Minibinder variants against bacterial archemetzincin

Target sequence: MAILLVPIGRIETEILEYLRDALGRTFAKDILIGKPVPEPEYAYNRKRKQYHSTAILKVISMQKEYRGYERILGIVDHDLYVPELNFVFGEAGTRAAIISLSRLRQEFYGLPCNKEIFYRRALTEAVHELGHTYGLGHCSNPGCVMYFSNTLMDTDRKGPGFCKSCREELKYRL

Starting binder sequence: RLDGMEFEVEAKGSTYLFSIDAKNKLLYVYIYSRRFGAQGVKILKDEEDALRWLERFIEEINQ

This is the structural model for those sequences.
């Protein structure tokens, strides 16, 4: 069965195609790009200027048309939160996950645009969250995609690759 | 003194991972739990505020 990428709101085609191709290689699965869903206004919090991550994840997890897919990855270009935290990079349930692109750009931090850094970060977070849907936990190897990243520097350092141990565990779960 | 701390808390059969980073005169508390599935950040203005928040948060996840 395939993994479905769900563009939530307006997402650039180039990064969706990049993620499709790279995730297909990483998980050895067919990756399909789904029809974009509308901006998730039901999840918007005006005071925080953020979208409630769990609310979006719940909605995409319950879509009947997604039942034929092995895993669902929502891609949103808005800042996400859960009530206890100031922001989240992503969230994973049992069959579905969501990632936000908004804090992965250099421009968010007042730095010059760099698409290579942006794409690598997006892939790293996508692999990390999908890894959780397959039952992987966090890894203590700072070069492993399943490493618990404190900063974008940690994310950049670890990259999107599994260490040998996590790759073997993933093979069990695929 | 919280800067650089990493620790775990067990609550209701779930493990919560915490990592604390001092940056820009603020404390960034990174949190993950398999139970919630979220990976995110709480930003606090100093160690007193961070300890108070952590104590409250840990109490809440045990309820």
């Amino acid at each position: 069965m395939a993994i479905l990428l769900v563009p939530i709101g307006r997402i650039e085609t180039e990064i969706l195609e990049y993620l499709r191709d790279a995730l297909g290689r990483t998980f050895a699965k067919d990756i399909l790009i789904g029809k974009p869903v509308p901006e998730p206004e039901y999840a918007y919090n005006r005071k925080r200027k953020q979208y409630h991550s769990t609310a979006i994840l719940k909605v995409i997890s319950m879509q009947k048309e997604y039942r034929g897919y092995e895993r669902i990855l929502g891609i949103v270009d808005h800042d996400l939160y859960v009530p206890e935290l100031n922001f989240v990079f992503g969230e994973a349930g049992t069959r579905a996950a969501i990632i936000s692109l908004s804090r992965l750009r250099q421009e968010f931090y007042g730095l010059p645009c760099n698409k290579e850094i942006f794409y690598r970060r997006a892939l790293t977070e996508a692999v990390h969250e999908l890894g959780h849907t397959y039952g992987l936990g966090h890894c203590s190897n700072p070069g492993c995609v399943m490493y618990f990243s404190n900063t974008l520097m940690d994310t950049d350092r670890k990259g999107p690759g599994f260490c040998k141990s996590c790759r073997e565990e993933l093979k069990y779960r695929l | 003194r919280l800067d650089g701390m990493e620790f775990e808390v067990e609550a209701k059969g779930s493990t919560y991972l915490f990592s604390i980073d001092a940056k820009n005169k603020l404390l960034y508390v990174y949190i993950y739990s398999r139970r919630f599935g979220a990976q995110g950040v709480k930003i606090l203005k100093d160690e007193e505020d961070a300890l108070r928040w952590l104590e409250r948060f840990i109490e809440e996840i045990n309820q």

Archemetzincin is a zinc metalloprotease whose metal-binding motif includes H128, H132 and H138. The site comprised these histidines, nearby F148 and N150, and the target strand N86 to A92, preceded by E84 and L85. The starting binder paired its fourth strand with that target strand, faced the histidines and F148 with its sheet, and rested its helix against E84 and L85.

All structures and binding effects here came from computation rather than measurement. Residues numbered up to 63 belong to the binder, and higher numbers to the target. Each variant was built on the incumbent, the best design so far, and compared with it.

In the S19→T/Y32→R/V41→N variant, the binder's predicted hold on the target was weaker. In the starting design, S19 hydrogen-bonded to target N150, Y32 hydrogen-bonded to H132, and V41 lay against F87 within the strand pairing. The variant could not be placed reliably, so the loss could not be traced to any one of these contacts.

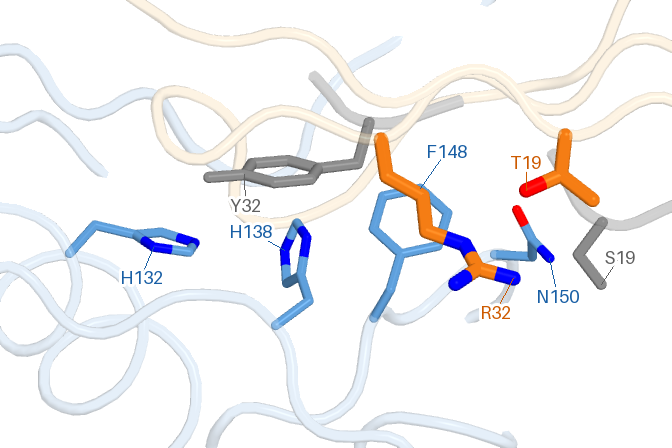
Y32→R and S19→T near target H132, H138, F148 and N150, with old side chains gray, new ones orange and target residues blue. In every panel, a dashed line is a polar contact in that particular model; some don't hold up in repeat predictions, and the text doesn't count them.

Against the target, the I31→Q variant was predicted to perform worse than the incumbent. I31, on the third strand, only grazed target L85 and F148. No dependable complex emerged with glutamine, whose polar amide may have suited these nonpolar surroundings poorly.

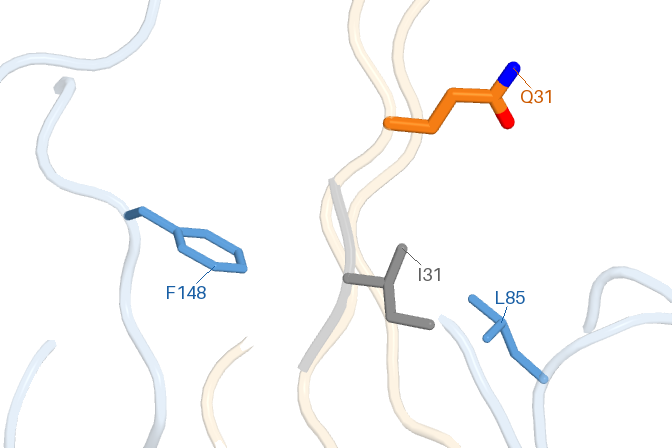
I31→Q laid onto the earlier design's pose, beside target L85 and F148.

A38→L likely disfavored complex formation. The methyl group of A38, on the fourth strand, sat against target E91. Leucine may have been too bulky so close to the paired strands, although its placement remained uncertain.

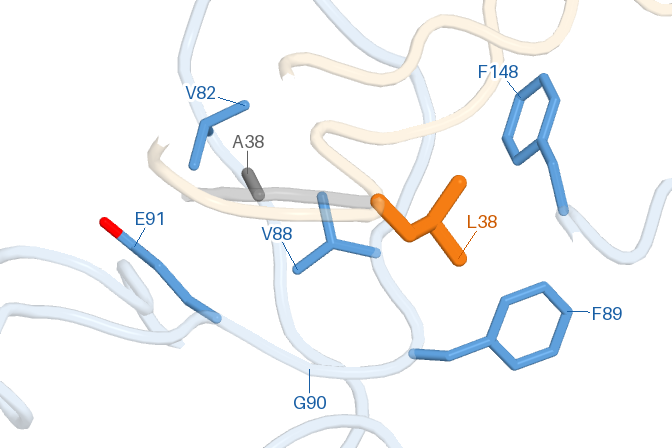
A38→L laid onto the earlier design's pose, near target V82, V88 and E91.

With Y32→K/G37→N/K42→R, the modelled hold on the target weakened. The mutations removed an aromatic ring from target H132, H138 and F148, replaced a loop glycine whose backbone bonded to A92, and enlarged the side chain on L85. Any of these could have mattered, and there was no trustworthy pose to distinguish them.

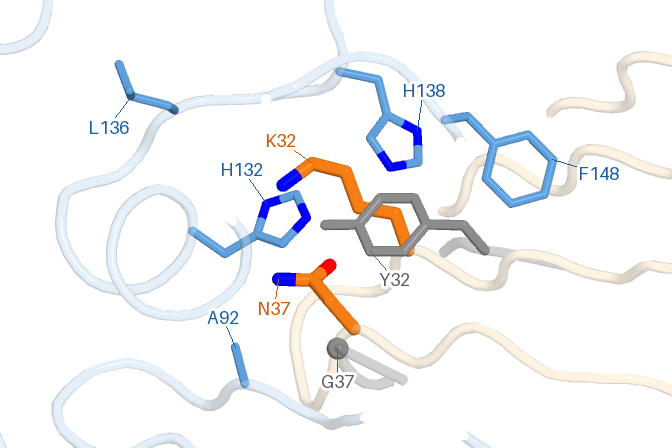
G37→N and Y32→K near target A92, H132, H138 and F148.

The Y32→E variant performed far better in the prediction and became the incumbent. Tyrosine had hydrogen-bonded to target H132 alone, whereas glutamate bonded to H128, H132 and H138 while still touching F148. A compact carboxylate, a good hydrogen-bond acceptor, apparently suited the histidine cluster well enough to outweigh the nearby negative charge of E129. Elsewhere, binder Q39 lost its contacts with H128 and F148, and Y30 traded packing against F148 for T151.

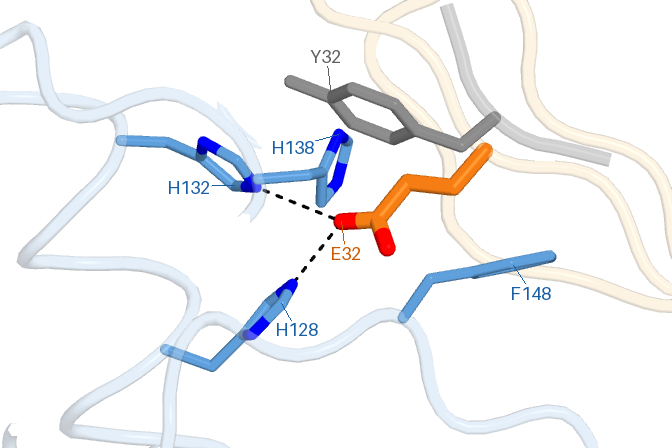
Y32→E among target H128, H132, H138 and F148.

F36→M/G37→S/V41→N likely disfavored complex formation strongly. F36 had only brushed target E91, but G37 and V41 made backbone hydrogen bonds near opposite ends of the target strand. No reliable pose was obtained. Serine may have restricted the loop, and asparagine generally supports a strand less well than valine.

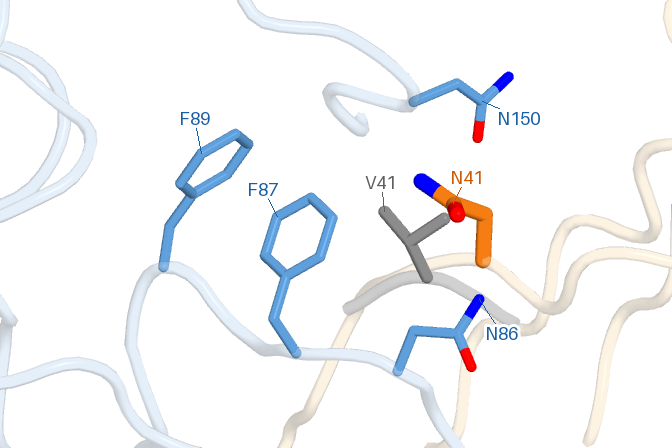
V41→N near target N86, F87, F89 and N150.

In the L17→M/V41→T/I43→L variant, the computed hold was much weaker. L17 had rested on target H138 and F148, V41 on F87, and I43 on N86. Although each mutation roughly preserved size, together they left the binding mode unresolved, suggesting that shape or polarity mattered at one or more of these positions.

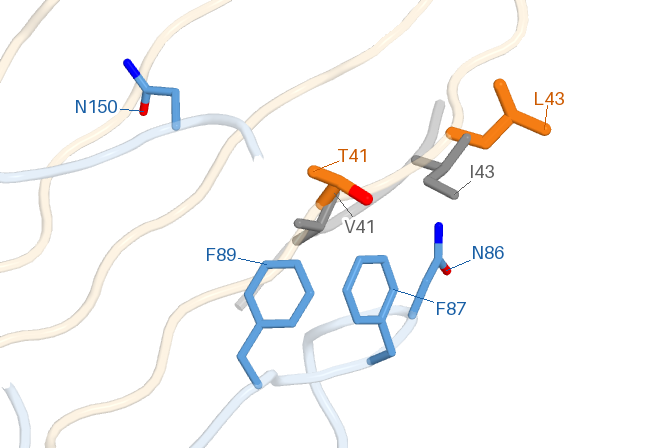
V41→T and I43→L near target N86, F87, F89 and N150.

The I31→V variant was predicted to outperform the incumbent, and the mutation was carried forward with E32. Valine, like isoleucine, made only glancing contact with target L85 and F148, so the contacts did not explain the gain. Taken with the glutamine result, it suggested a preference for a small nonpolar side chain here.

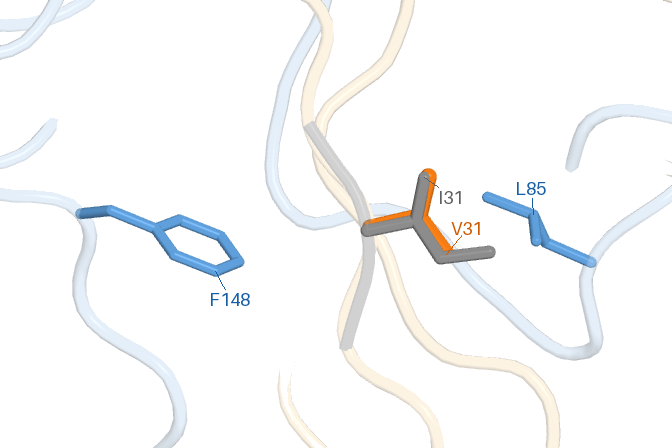
I31→V beside target L85 and F148.

A38→H likely made complex formation much less favorable. In the incumbent, alanine nestled against target V82, V88 and E91, and histidine met the same three residues without adding a partner. Binder E32 also ceased to lie close to target E129. The ring may have crowded the site and shifted the binder, consistent with the earlier leucine result.

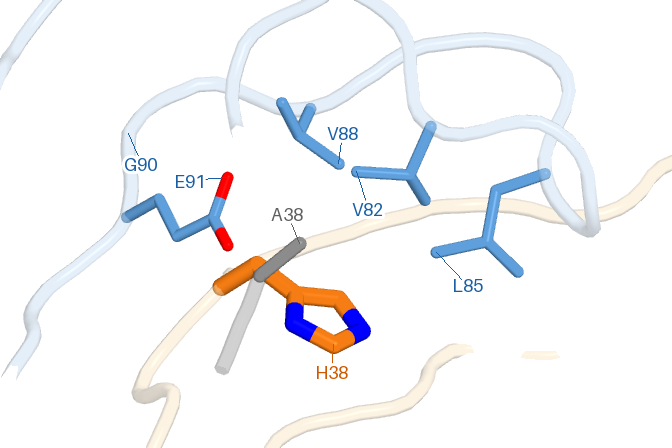
A38→H near target V82, V88 and E91.

With D21→G/E32→P/F36→Y, the binder's expected hold was far weaker. D21 had scarcely reached target T151 and F36 lay against G93 and T94, while E32 engaged all three histidines. The new geometry was uncertain, but proline could not supply those hydrogen bonds and tends to disrupt strands, making it a plausible, though unisolated, cause.

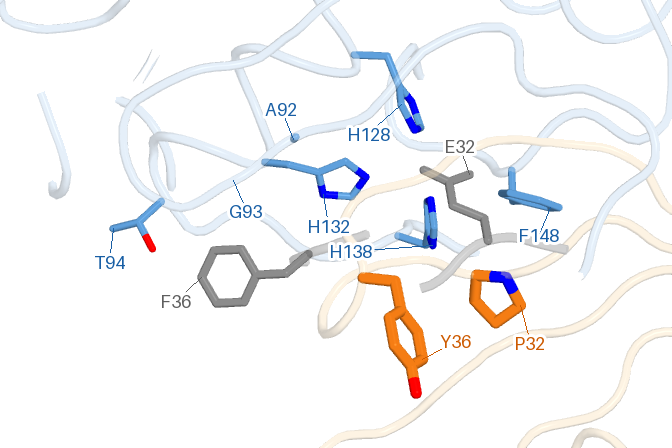
E32→P and F36→Y near target G93, T94, H128, H132 and H138.

Against the target, the R34→D/F36→Y/K42→H variant was computed to perform far worse than the incumbent. The backbone of R34 had bonded to target H132, F36 had covered G93 and T94, and K42 had leaned on L85. No convincing complex was found. This was the second large loss involving F36→Y, but that mutation was never tested alone.

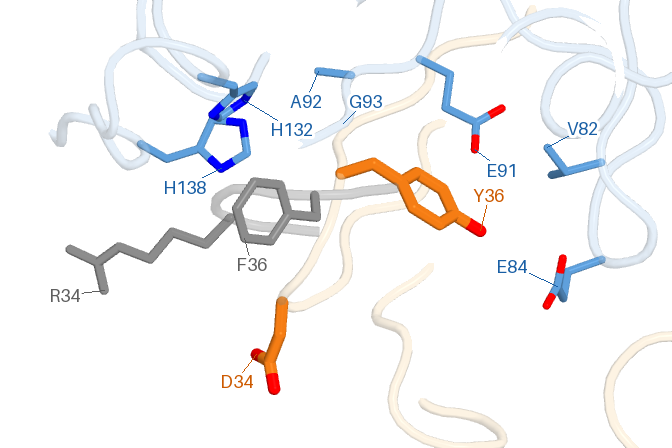
F36→Y and R34→D near target E91, A92, G93, H132 and H138.

I43→Q likely disfavored complex formation by a wide margin. I43 had held one end of the strand pairing, through packing and a backbone hydrogen bond with target N86. Glutamine could in principle keep that bond, yet the variant had no well-defined pose, suggesting that the branched nonpolar side chain helped keep the strand in position.

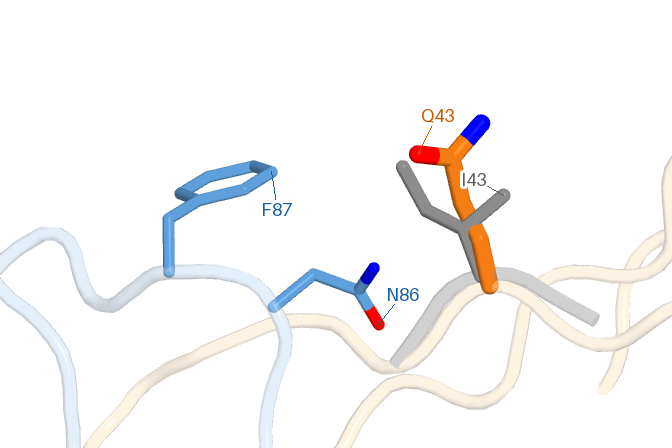
I43→Q beside target N86 and F87.

In the R34→D/F57→Y/E60→K variant, the predicted hold was stronger, and all three mutations entered the incumbent. On the binder's helix, E60 had placed a negative charge near target E84, and lysine replaced this with a salt bridge. Y57 touched E84 as phenylalanine had, while D34 kept the backbone bond to H132 and added contact with H138. The charge reversal at position 60 offered a natural explanation, but its share was not isolated.

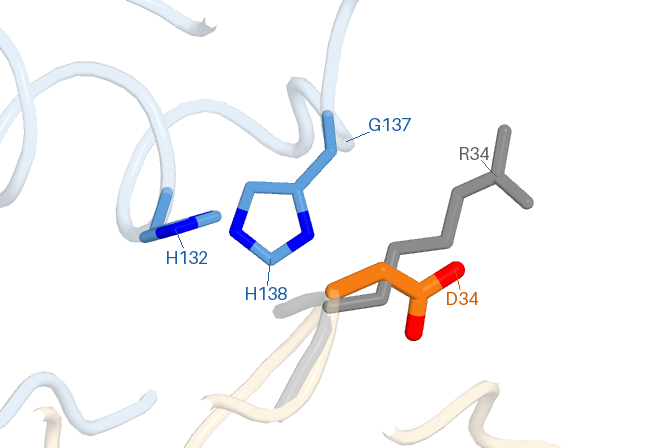
R34→D beside target H132, G137 and H138.

The G40→M variant fared far worse than the incumbent in the prediction. G40 lay midway along the paired strand, in light contact with target L85, F87, V88 and F89. The variant could not be positioned with confidence, perhaps because the close approach left no room for a long side chain.

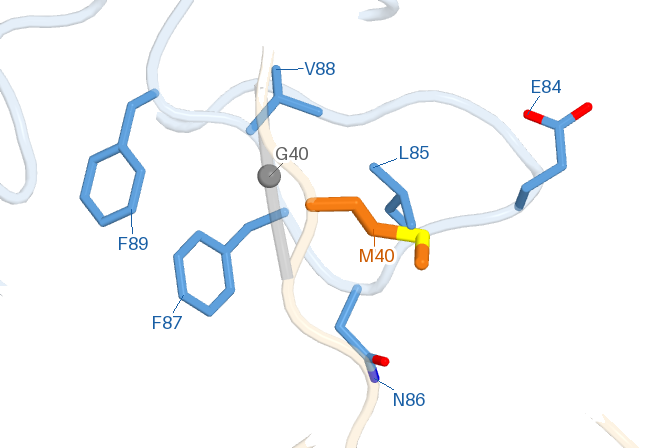
G40→M laid onto the earlier design's pose, near target L85, F87, V88 and F89.

E32→F/A38→L/I58→L likely worked strongly against complex formation. F32 lay against target H132, H138 and F148 but made none of glutamate's hydrogen bonds. L38 added contact with L85, and position 58 had no consistent target partner before or after. The backbone bond to A92 passed from G37 to F36, which left G93 and T94, and Q39 came to touch H128. Both the lost histidine bonds and the extra bulk at position 38 may have contributed.

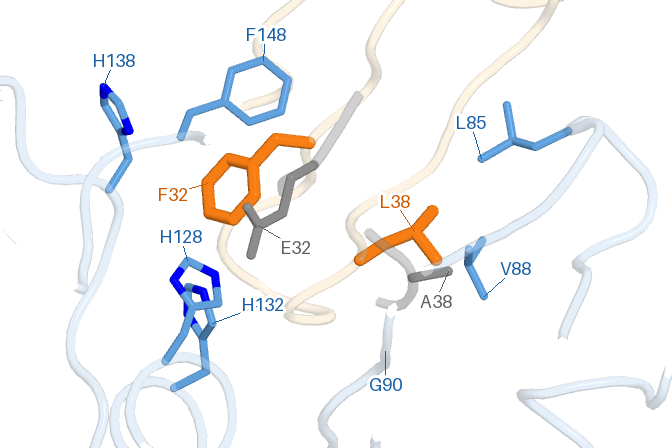
E32→F and A38→L near target L85, V88, H128, H132, H138 and F148.

In the D34→H variant, the modelled hold was weaker. Histidine retained the backbone bond to target H132 and the contact with H138, adding contact with G137 and a hydrogen bond to the H138 backbone. Binder R35 also reached target G135. These added contacts did not account for the decline, and D34 stayed.

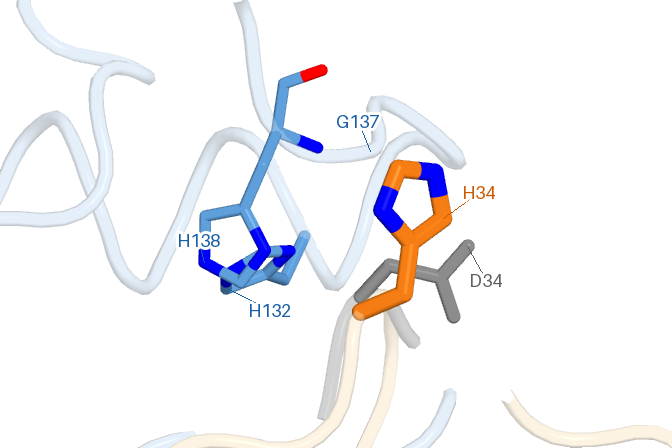
D34→H beside target H132, G137 and H138.

The best design overall carried I31→V/Y32→E/R34→D/F57→Y/E60→K. It was predicted to bind far better than the starting design, with a confidently modelled interface.

Final binder sequence: RLDGMEFEVEAKGSTYLFSIDAKNKLLYVYVESDRFGAQGVKILKDEEDALRWLERYIEKINQ

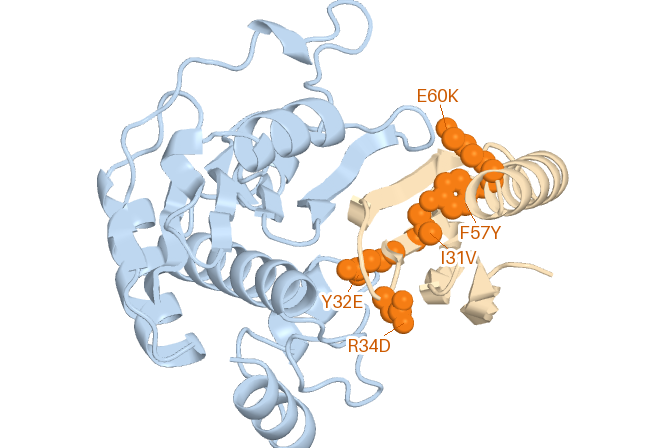
The whole final complex, with the target pale blue, the binder pale orange and side chains that differ from the start as orange spheres.

The predictions favored a binder that paired a strand with target N86 to A92, using the backbones of G37, Q39, V41 and I43, and presented glutamate at position 32 to the three histidines. That glutamate gave the only large gain. Around it, L17, S19 and Y30 covered target F148 and its neighbors, while K42 and W53 rested on L85. Single mutations favored valine at 31, alanine at 38, glycine at 40, isoleucine at 43 and aspartate over histidine at 34. Lysine at 60, opposite target E84, was favored as part of a set with D34 and Y57.

The predictions argued against bulk at positions 38 and 40 and against polar glutamine at 31 and 43. With less certainty, because the mutations came in groups, they also argued against basic residues, proline or phenylalanine at 32, polar residues at 41, and replacing F36 or G37.